The target is 2-amino-4-hydroxy-6-hydroxymethyldihydropteridine pyrophosphokinase from a Bacteroidales bacterium.

Target sequence: MIFLLLGSNLGDRAANLAGARERLYERLVFEYFEYDESPKVYFSPEVKSEAVGFEGPFFLNQIVVFEELRISPLELLDVCQEIEVEMGREAHQAEYDDEDRRIYKDRIIDIDILAFDEIESDTKRLTLPHPQVWSRPFVMEIAALLPEEIFKHFQTIVNN

Starting minibinder: SSEELLKRLKKQPPEEWSEDDKAFYKLYKGYLFLLKYIDPEKAKKFFLEHLRKWEEERRKRKQ

Backbone model:
């Protein structure tokens, strides 16, 4: 089971989460599974959380769970980063064409890998399970809103 | 049309489907998933973009 954390604190946050979910489905399920295959995908509710400290706008967060993927953890990291860049570029084009102003737009979506099966990694590129599972209480709070068996499985993975 | 193709596939056993038929049905399943679990606008965009690609690939095989 692969657990992703989606977050958005800019623009239409709900639309950004939906756009990320669509791109993840396309890149991870549609491209790799055949017409007679249907890997299960689960979604937590979208949950509002405060920015770190009192700086910046609130986040809208969601956990997405894939029962199975046909790519490696490093390949998944690349896909997540590509989606983040792609979505940021599209948002930048919309604002730039409107007034031709230098409106710098950073990332509108964050996609973090929380867990990838039972894989443990501690490299500069990829740490699994993701440290924010323990350092950010809201992550476990959102995970608890998943189906009971999925949440229990997640707890087993992240608690060793 | 894609509507006519879908009607034919629903009446036909999957073992009679061509590779183009299987690819189309895969696209249709993706559309249904996005429509049900994500967003109608995302589902429409996904379907139309991939339908165009599917038609291009089918045309190349018939050259």
């Amino acid at each position: 089971m692969i657990f992703l954390l989606l977050g958005s604190n800019l623009g239409d946050r709900a639309a950004n989460l939906a756009g990320a979910r669509e791109r993840l489905y396309e890149r991870l399920v549609f491209e790799y599974f055949e017409y007679d295959e249907s890997p299960k995908v689960y979604f937590s509710p979208e949950v509002k959380s405060e920015a770190v400290g009192f700086e910046g706008p609130f986040f809208l967060n969601q956990i997405v769970v894939f029962e199975e993927l046909r790519i490696s953890p490093l390949e998944l990291l690349d896909v997540c980063q590509e989606i983040e860049v792609e979505m940021g570029r599209e948002a930048h084009q919309a604002e730039y064409d409107d007034e031709d102003r230098r409106i710098y737009k950073d990332r509108i979506i964050d996609i973090d890998i929380l867990a990838f099966d039972e894989i443990e990694s501690d490299t500069k590129r990829l740490t699994l399970p993701h440290p924010q599972v323990w350092s950010r209480p809201f992550v476990m709070e959102i995970a608890a809103l998943l189906p009971e068996e999925i949440f229990k499985h997640f707890q087993t993975i992240v608690n060793n | 049309s894609s509507e006519e193709l879908l009607k034919r596939l629903k009446k036909q056993p999957p073992e009679e489907w061509s590779e183009d038929d299987k690819a189309f049905y895969k696209l249709y399943k993706g559309y249904l998933f996005l429509l049900k679990y994500i967003d109608p606008e995302k589902a429409k965009k996904f379907f139309l973009e991939h339908l165009r690609k599917w038609e291009e690939e089918r045309r190349k095989r018939k050259q």

All structures and binding effects described here are computed predictions, and none has been measured in an experiment.

The first design makes two substitutions in the binder, K26W and H50K. Predicted binding is greatly weakened relative to the starting sequence, which remains the baseline. Binder K26 hydrogen-bonds to the backbone of target F30 and F33 and lies against target F30 and Y35, while binder H50 hydrogen-bonds to target E26 and also touches F30. The variant cannot be placed reliably on the target. Tryptophan probably cannot reproduce lysine's backbone bonds, but either change could be responsible.

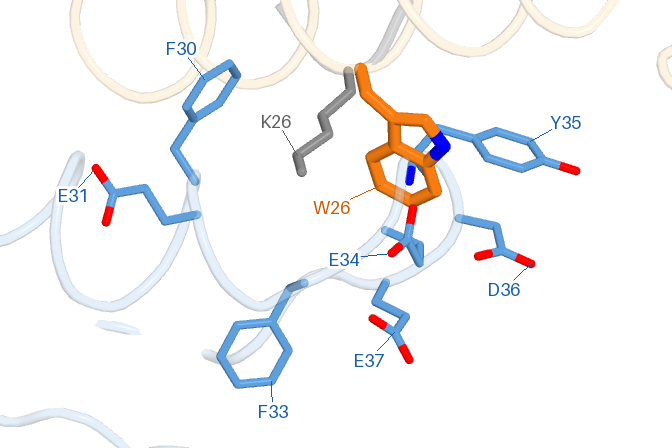
K26W laid onto the earlier pose near target F30, F33 and Y35, with the old side chain in gray, the new one in orange and target residues in blue. In every panel, a dashed line is a polar contact in that particular model; the text follows the consensus of the predictions, so the two can differ.

For K22T, the prediction is much worse binding. In the baseline, K22 on the binder's second helix rests against target Y35, and with threonine no dependable complex emerges. Lysine's long hydrocarbon stem can lie along an aromatic ring, which a short, branched side chain may fail to reach.

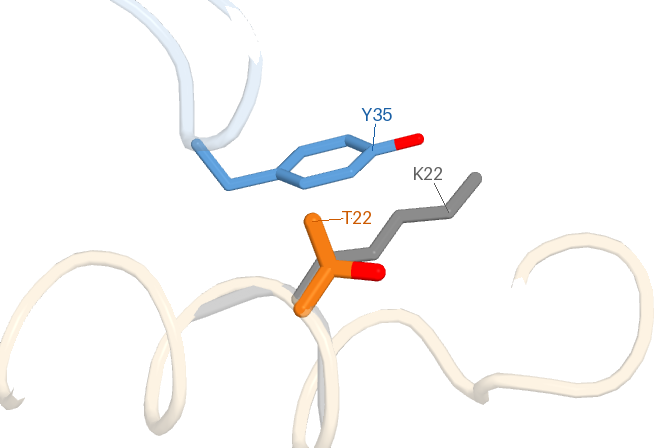
K22T laid onto the earlier pose, beside target Y35.

In the variant with W17Y and Y37I, the binder's predicted hold on the target is far weaker. W17, in a binder loop, normally meets target Y35, and Y37 on the second helix meets target F43 on a strand. Both substitutions shrink a side chain that contacts a ring, and the binding mode becomes uncertain. Their separate costs cannot be read from this design.

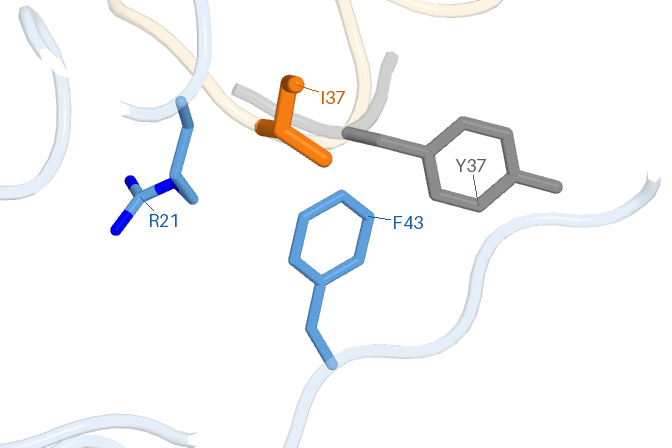
Y37I with target R21 and F43.

The next design carries E49K, and the predicted outcome is a gain of affinity. E49, on the binder's third helix, has no steady partner on the target, whereas K49 forms a salt bridge with target E26. The likely benefit is that a complementary charge replaces a like charge near this acidic residue. E49K is carried forward into the new baseline.

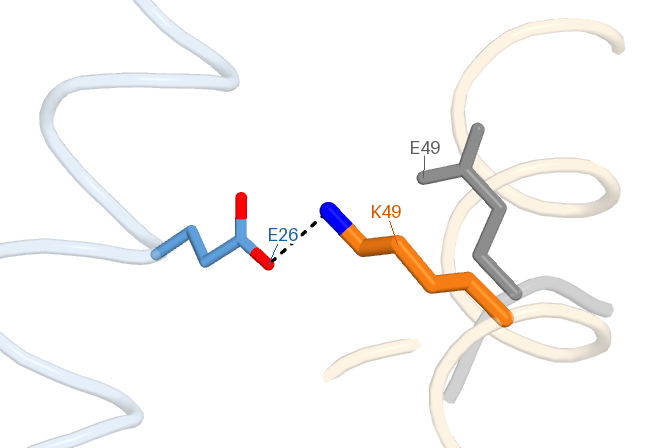
E49K with target E26.

With F33Y, predicted binding is greatly weakened relative to that baseline. Binder F33, on the second helix, nestles among target Y25, V41 and F43. Tyrosine keeps the aromatic partners but loses V41, and binder I38 loses a contact it makes with target E22 in the baseline. The only addition is a hydroxyl, which suggests that this hydrophobic patch has little room for a polar extension.

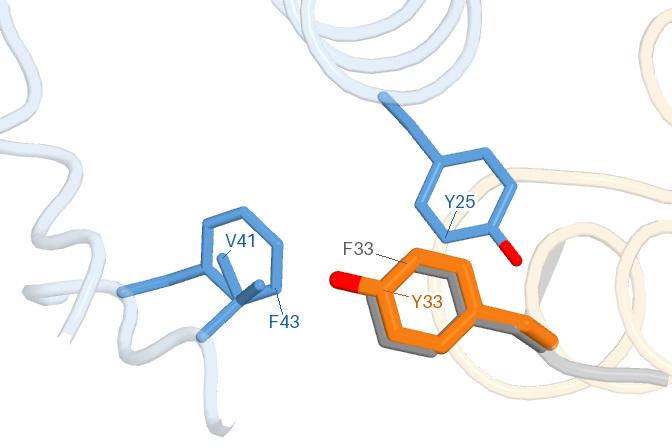
F33Y among target Y25, V41 and F43.

For I38T with F46S, the computed call is much worse. Binder I38 sits against A18, R21 and E22 on a target helix, and binder F46 covers target E26 and F30. With small polar residues at both positions, no convincing bound arrangement is found. Loss of hydrophobic surface is a plausible cause, though it cannot be assigned to one site.

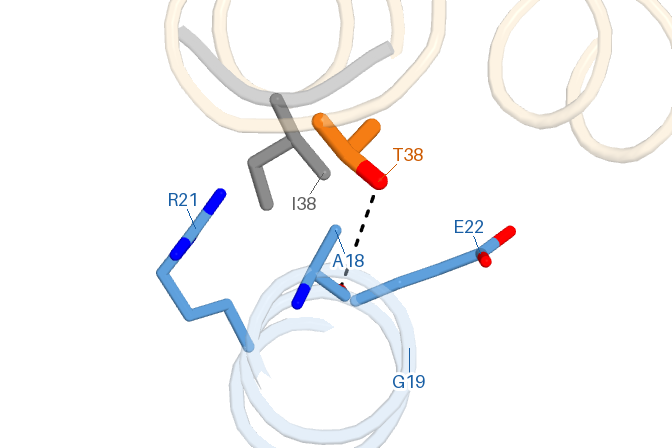
I38T with target A18, G19, R21 and E22.

In the K29E variant, the binder's hold is expected to be far weaker. K29, on the second helix, hydrogen-bonds to the backbone of target Y35 and E37 and to target S38. The variant has no reliable placement. Glutamate cannot donate hydrogen bonds as lysine does, and its charge is probably unwelcome beside a target loop that contains E34, D36 and E37.

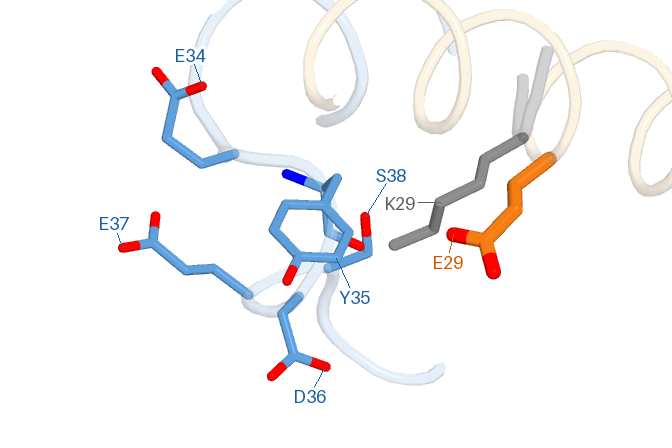
K29E beside target E34, Y35, D36, E37 and S38.

W17Y now appears as a single substitution, and the predicted outcome is a large loss of affinity. Binder W17 leans on target Y35, and with tyrosine in its place the complex is no longer well defined. Aromatic character alone seems insufficient, perhaps because the contact needs the broad indole surface. This substitution could account for the earlier loss alongside Y37I, whose own effect stays unknown.

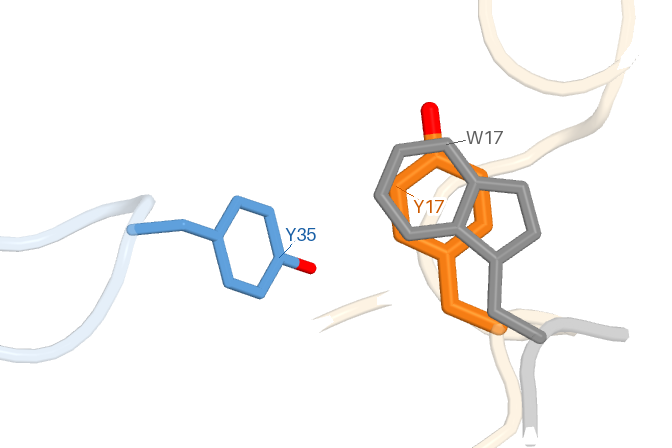
W17Y next to target Y35.

With L34Q and K42I, modelled binding is sharply weakened relative to the baseline. Binder L34 fits against target E22 and Y25, which glutamine only grazes. On the third helix, I42 retains lysine's contacts with target A18 and E22 but loses G19. Packing thins at both sites, so the polar glutamine, the shorter, branched isoleucine or both may be to blame.

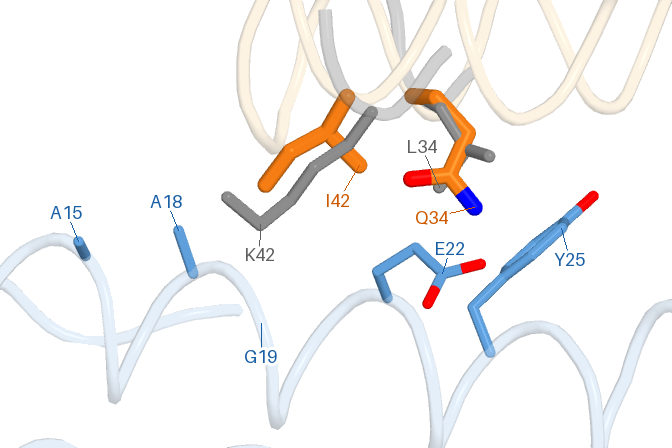
K42I and L34Q with target A15, A18, G19, E22 and Y25.

For H50I, the prediction is much worse binding. H50, on the binder's third helix, combines a hydrogen bond to target E26 with packing against target F30. Isoleucine offers hydrophobic surface but has no side-chain group for that bond, which may be why the variant finds no dependable position on the target.

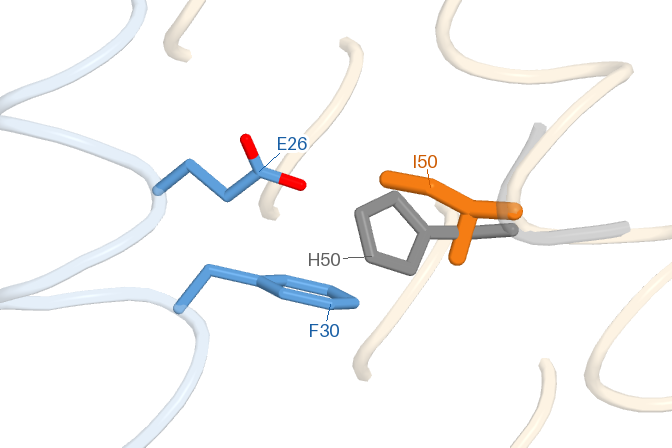
H50I laid onto the earlier pose, with target E26 and F30.

In the H50L variant, the predicted hold is also far weaker, and the bound structure is again unresolved. Leucine suits a helix better than isoleucine does, so poor helix formation is unlikely to be the whole explanation. The results at this position are more consistent with a need for histidine's flat, polar ring, which serves target E26 and F30 together.

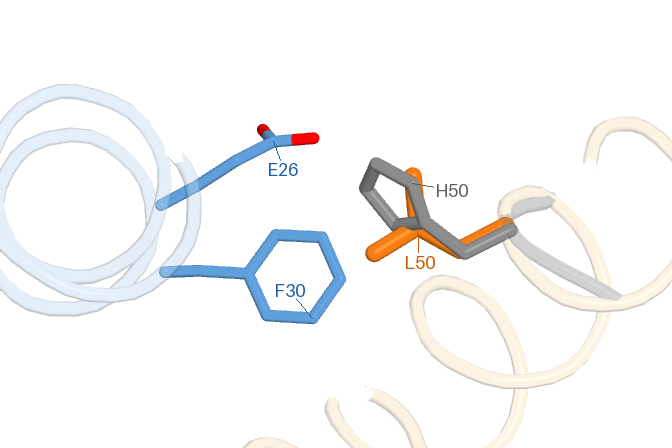
H50L laid onto the earlier pose, near target E26 and F30.

Another design combines F33K and K42E, with a large loss of affinity as the predicted outcome. No trustworthy complex is obtained, so the explanation rests on the baseline contacts. F33K puts a charge where the binder meets target Y25, V41 and F43. K42E puts an acid where it meets target A18, G19 and the already acidic E22. Either mismatch could be costly.

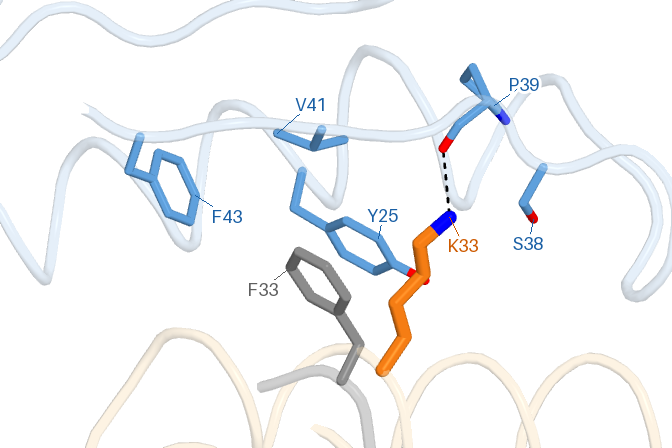
F33K with target Y25, S38, P39, V41 and F43.

With K22I, predicted binding is greatly weakened relative to the baseline. The binder adopts a different pose, in which I22 merely brushes target S72 and the contact of K22 with target Y35 is gone. Isoleucine and threonine differ in polarity, but both are shorter than lysine and branch near the backbone. Their shared result suggests that reach and flexibility matter here, although the lost charge may matter too.

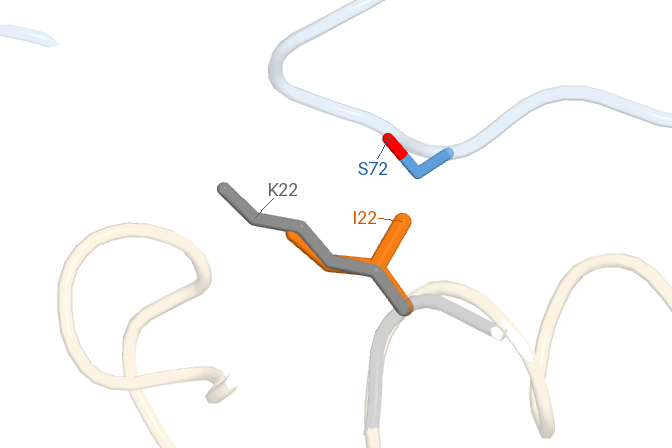
K22I near target S72, with the old binder laid onto the new pose.

For K26E, the computed call is much worse. The baseline lysine bonds to the backbone of target F30 and F33 while resting against target F30 and Y35, and the glutamate variant cannot be positioned with confidence. A carboxylate would be a poor partner for backbone carbonyls and the acidic loop nearby. As with tryptophan, the loss of lysine's flexible, positively charged donor is a reasonable explanation.

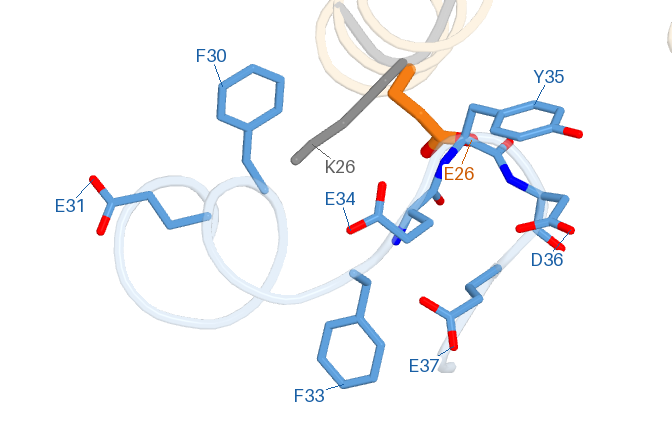
K26E laid onto the earlier pose, near target F30, F33, E34 and Y35.

In the variant with Y25W and K42M, the binder's predicted hold on the target is stronger. Binder W25 lies against target Y35 as the tyrosine did, and M42 keeps lysine's contacts with target A18, G19 and E22. The partners are unchanged, so they do not explain the gain by themselves. A larger ring may cover Y35 better, and methionine may pack like lysine without the cost of shielding a charge from water. Neither substitution is tested alone, and both join E49K in the baseline.

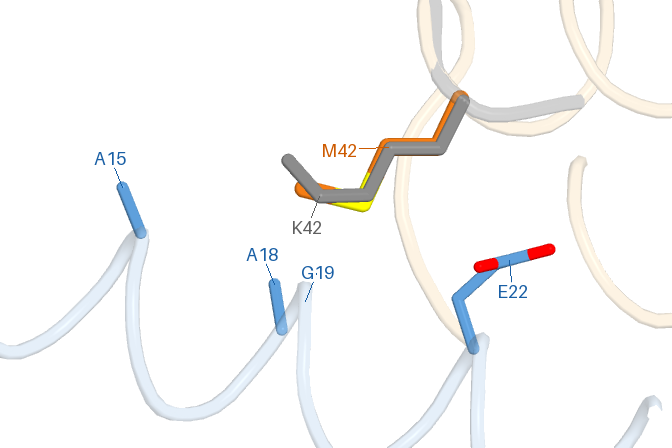
K42M with target A15, A18, G19 and E22.

The next substitution is W17K, and the predicted outcome is a large loss of affinity. Lysine makes only glancing contact with target Y35, where tryptophan packed against it. Binder K29 also loses its bond to the backbone of target E37, and a new contact between binder I38 and target F43 does not compensate. Together with W17Y, this suggests that the large ring helps seat the binder against the target loop.

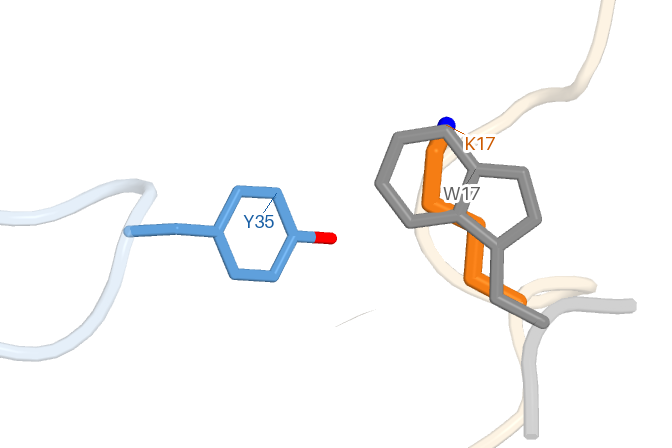
W17K next to target Y35.

With K11S and F46I, modelled binding is sharply weakened relative to the baseline. Position 11, on the binder's first helix, has no steady target contact before or after. I46 still touches target E26 and F30, but the pose shifts. Binder F33 trades target F43 for V29, and binder Y37 picks up target Y25 and V41. Meanwhile binder K29 loses its backbone bond to target E37, and binder L34 leaves target E22. Removing the ring at position 46 is the more direct explanation, but an effect of K11S is not excluded.

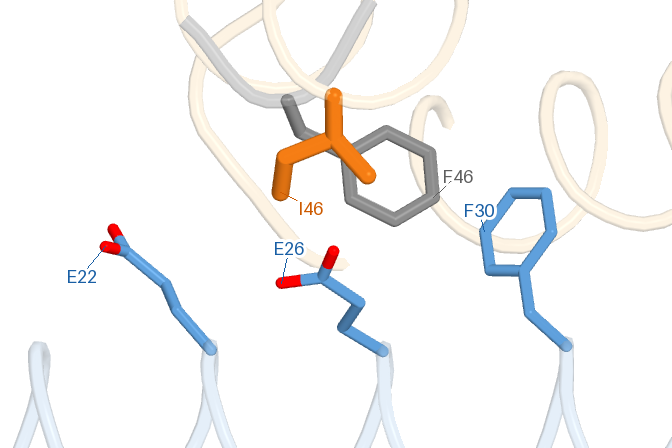
F46I with target E22, E26 and F30.

For K22W with G30F, the prediction is much worse binding, with no credible bound structure. Binder G30 only skims target Y25, which might look like an opening for a larger residue. Yet glycine may be what lets the second helix approach so closely. K22W also replaces the flexible side chain beside target Y35, so added bulk at either site could cause the loss.

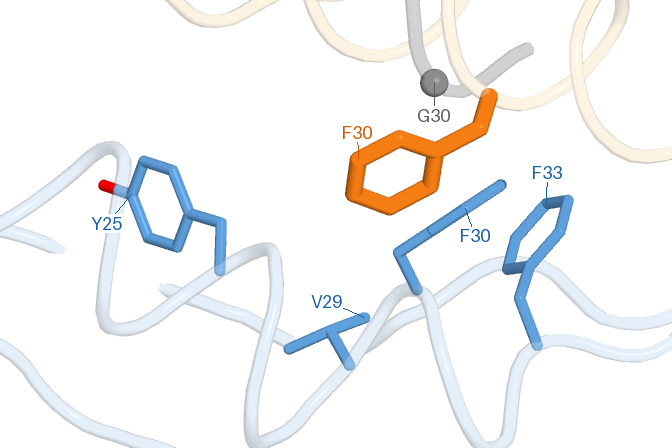
G30F with target Y25, V29, F30 and F33.

In the variant with K26Y and F46E, the hold on the target is expected to be far weaker, and the binder's placement is uncertain. Tyrosine is unlikely to reproduce the bonds from binder K26 to the backbone of target F30 and F33. F46E removes a ring that rests on target E26 and F30 and brings a negative charge toward E26. The two effects cannot be separated.

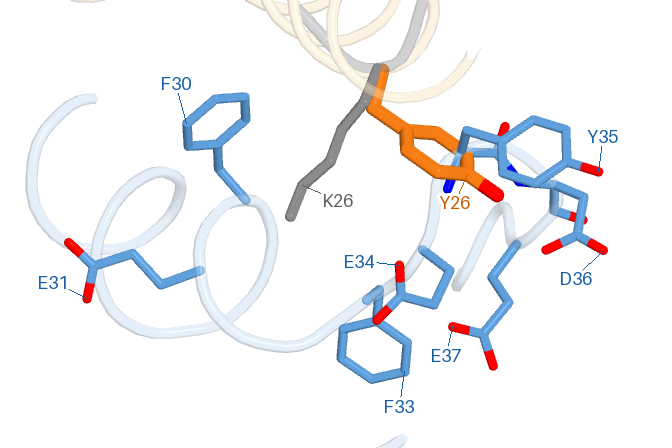
K26Y laid onto the earlier pose, near target F30, F33 and Y35.

The best design of the series carries Y25W, K42M and E49K. It is predicted to bind far better than the starting sequence, and its interface is modelled with confidence.

Final sequence: SSEELLKRLKKQPPEEWSEDDKAFWKLYKGYLFLLKYIDPEMAKKFFLKHLRKWEEERRKRKQ

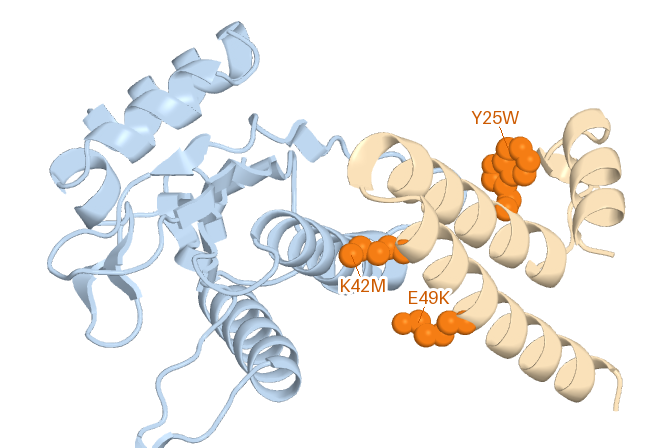
The whole final complex, with the target in pale blue, the binder in pale orange and the Y25W, K42M and E49K side chains as orange spheres.

Around the target's acidic loop, the predictions favor broad rings and long, positively charged side chains. Binder W17, K22 and W25 gather around target Y35, while binder K26 and K29 hydrogen-bond to the nearby backbone. Across the target's helical and strand surface, they favor hydrophobic packing from binder F33, L34, Y37, I38, M42 and F46. At target E26, they favor a salt bridge from K49 alongside a hydrogen bond from H50. Single substitutions support the choices at binder positions 17, 22, 26, 29, 33, 49 and 50, whereas the others rest on paired changes and are less certain.

The predictions argue against acidic residues facing the target's loop or E26, a smaller ring or a lysine at binder position 17, short branched side chains at 22, an added hydroxyl at 33, and aliphatic replacements for H50. More tentatively, they also disfavor polar or smaller residues in the hydrophobic patch and added bulk at binder G30.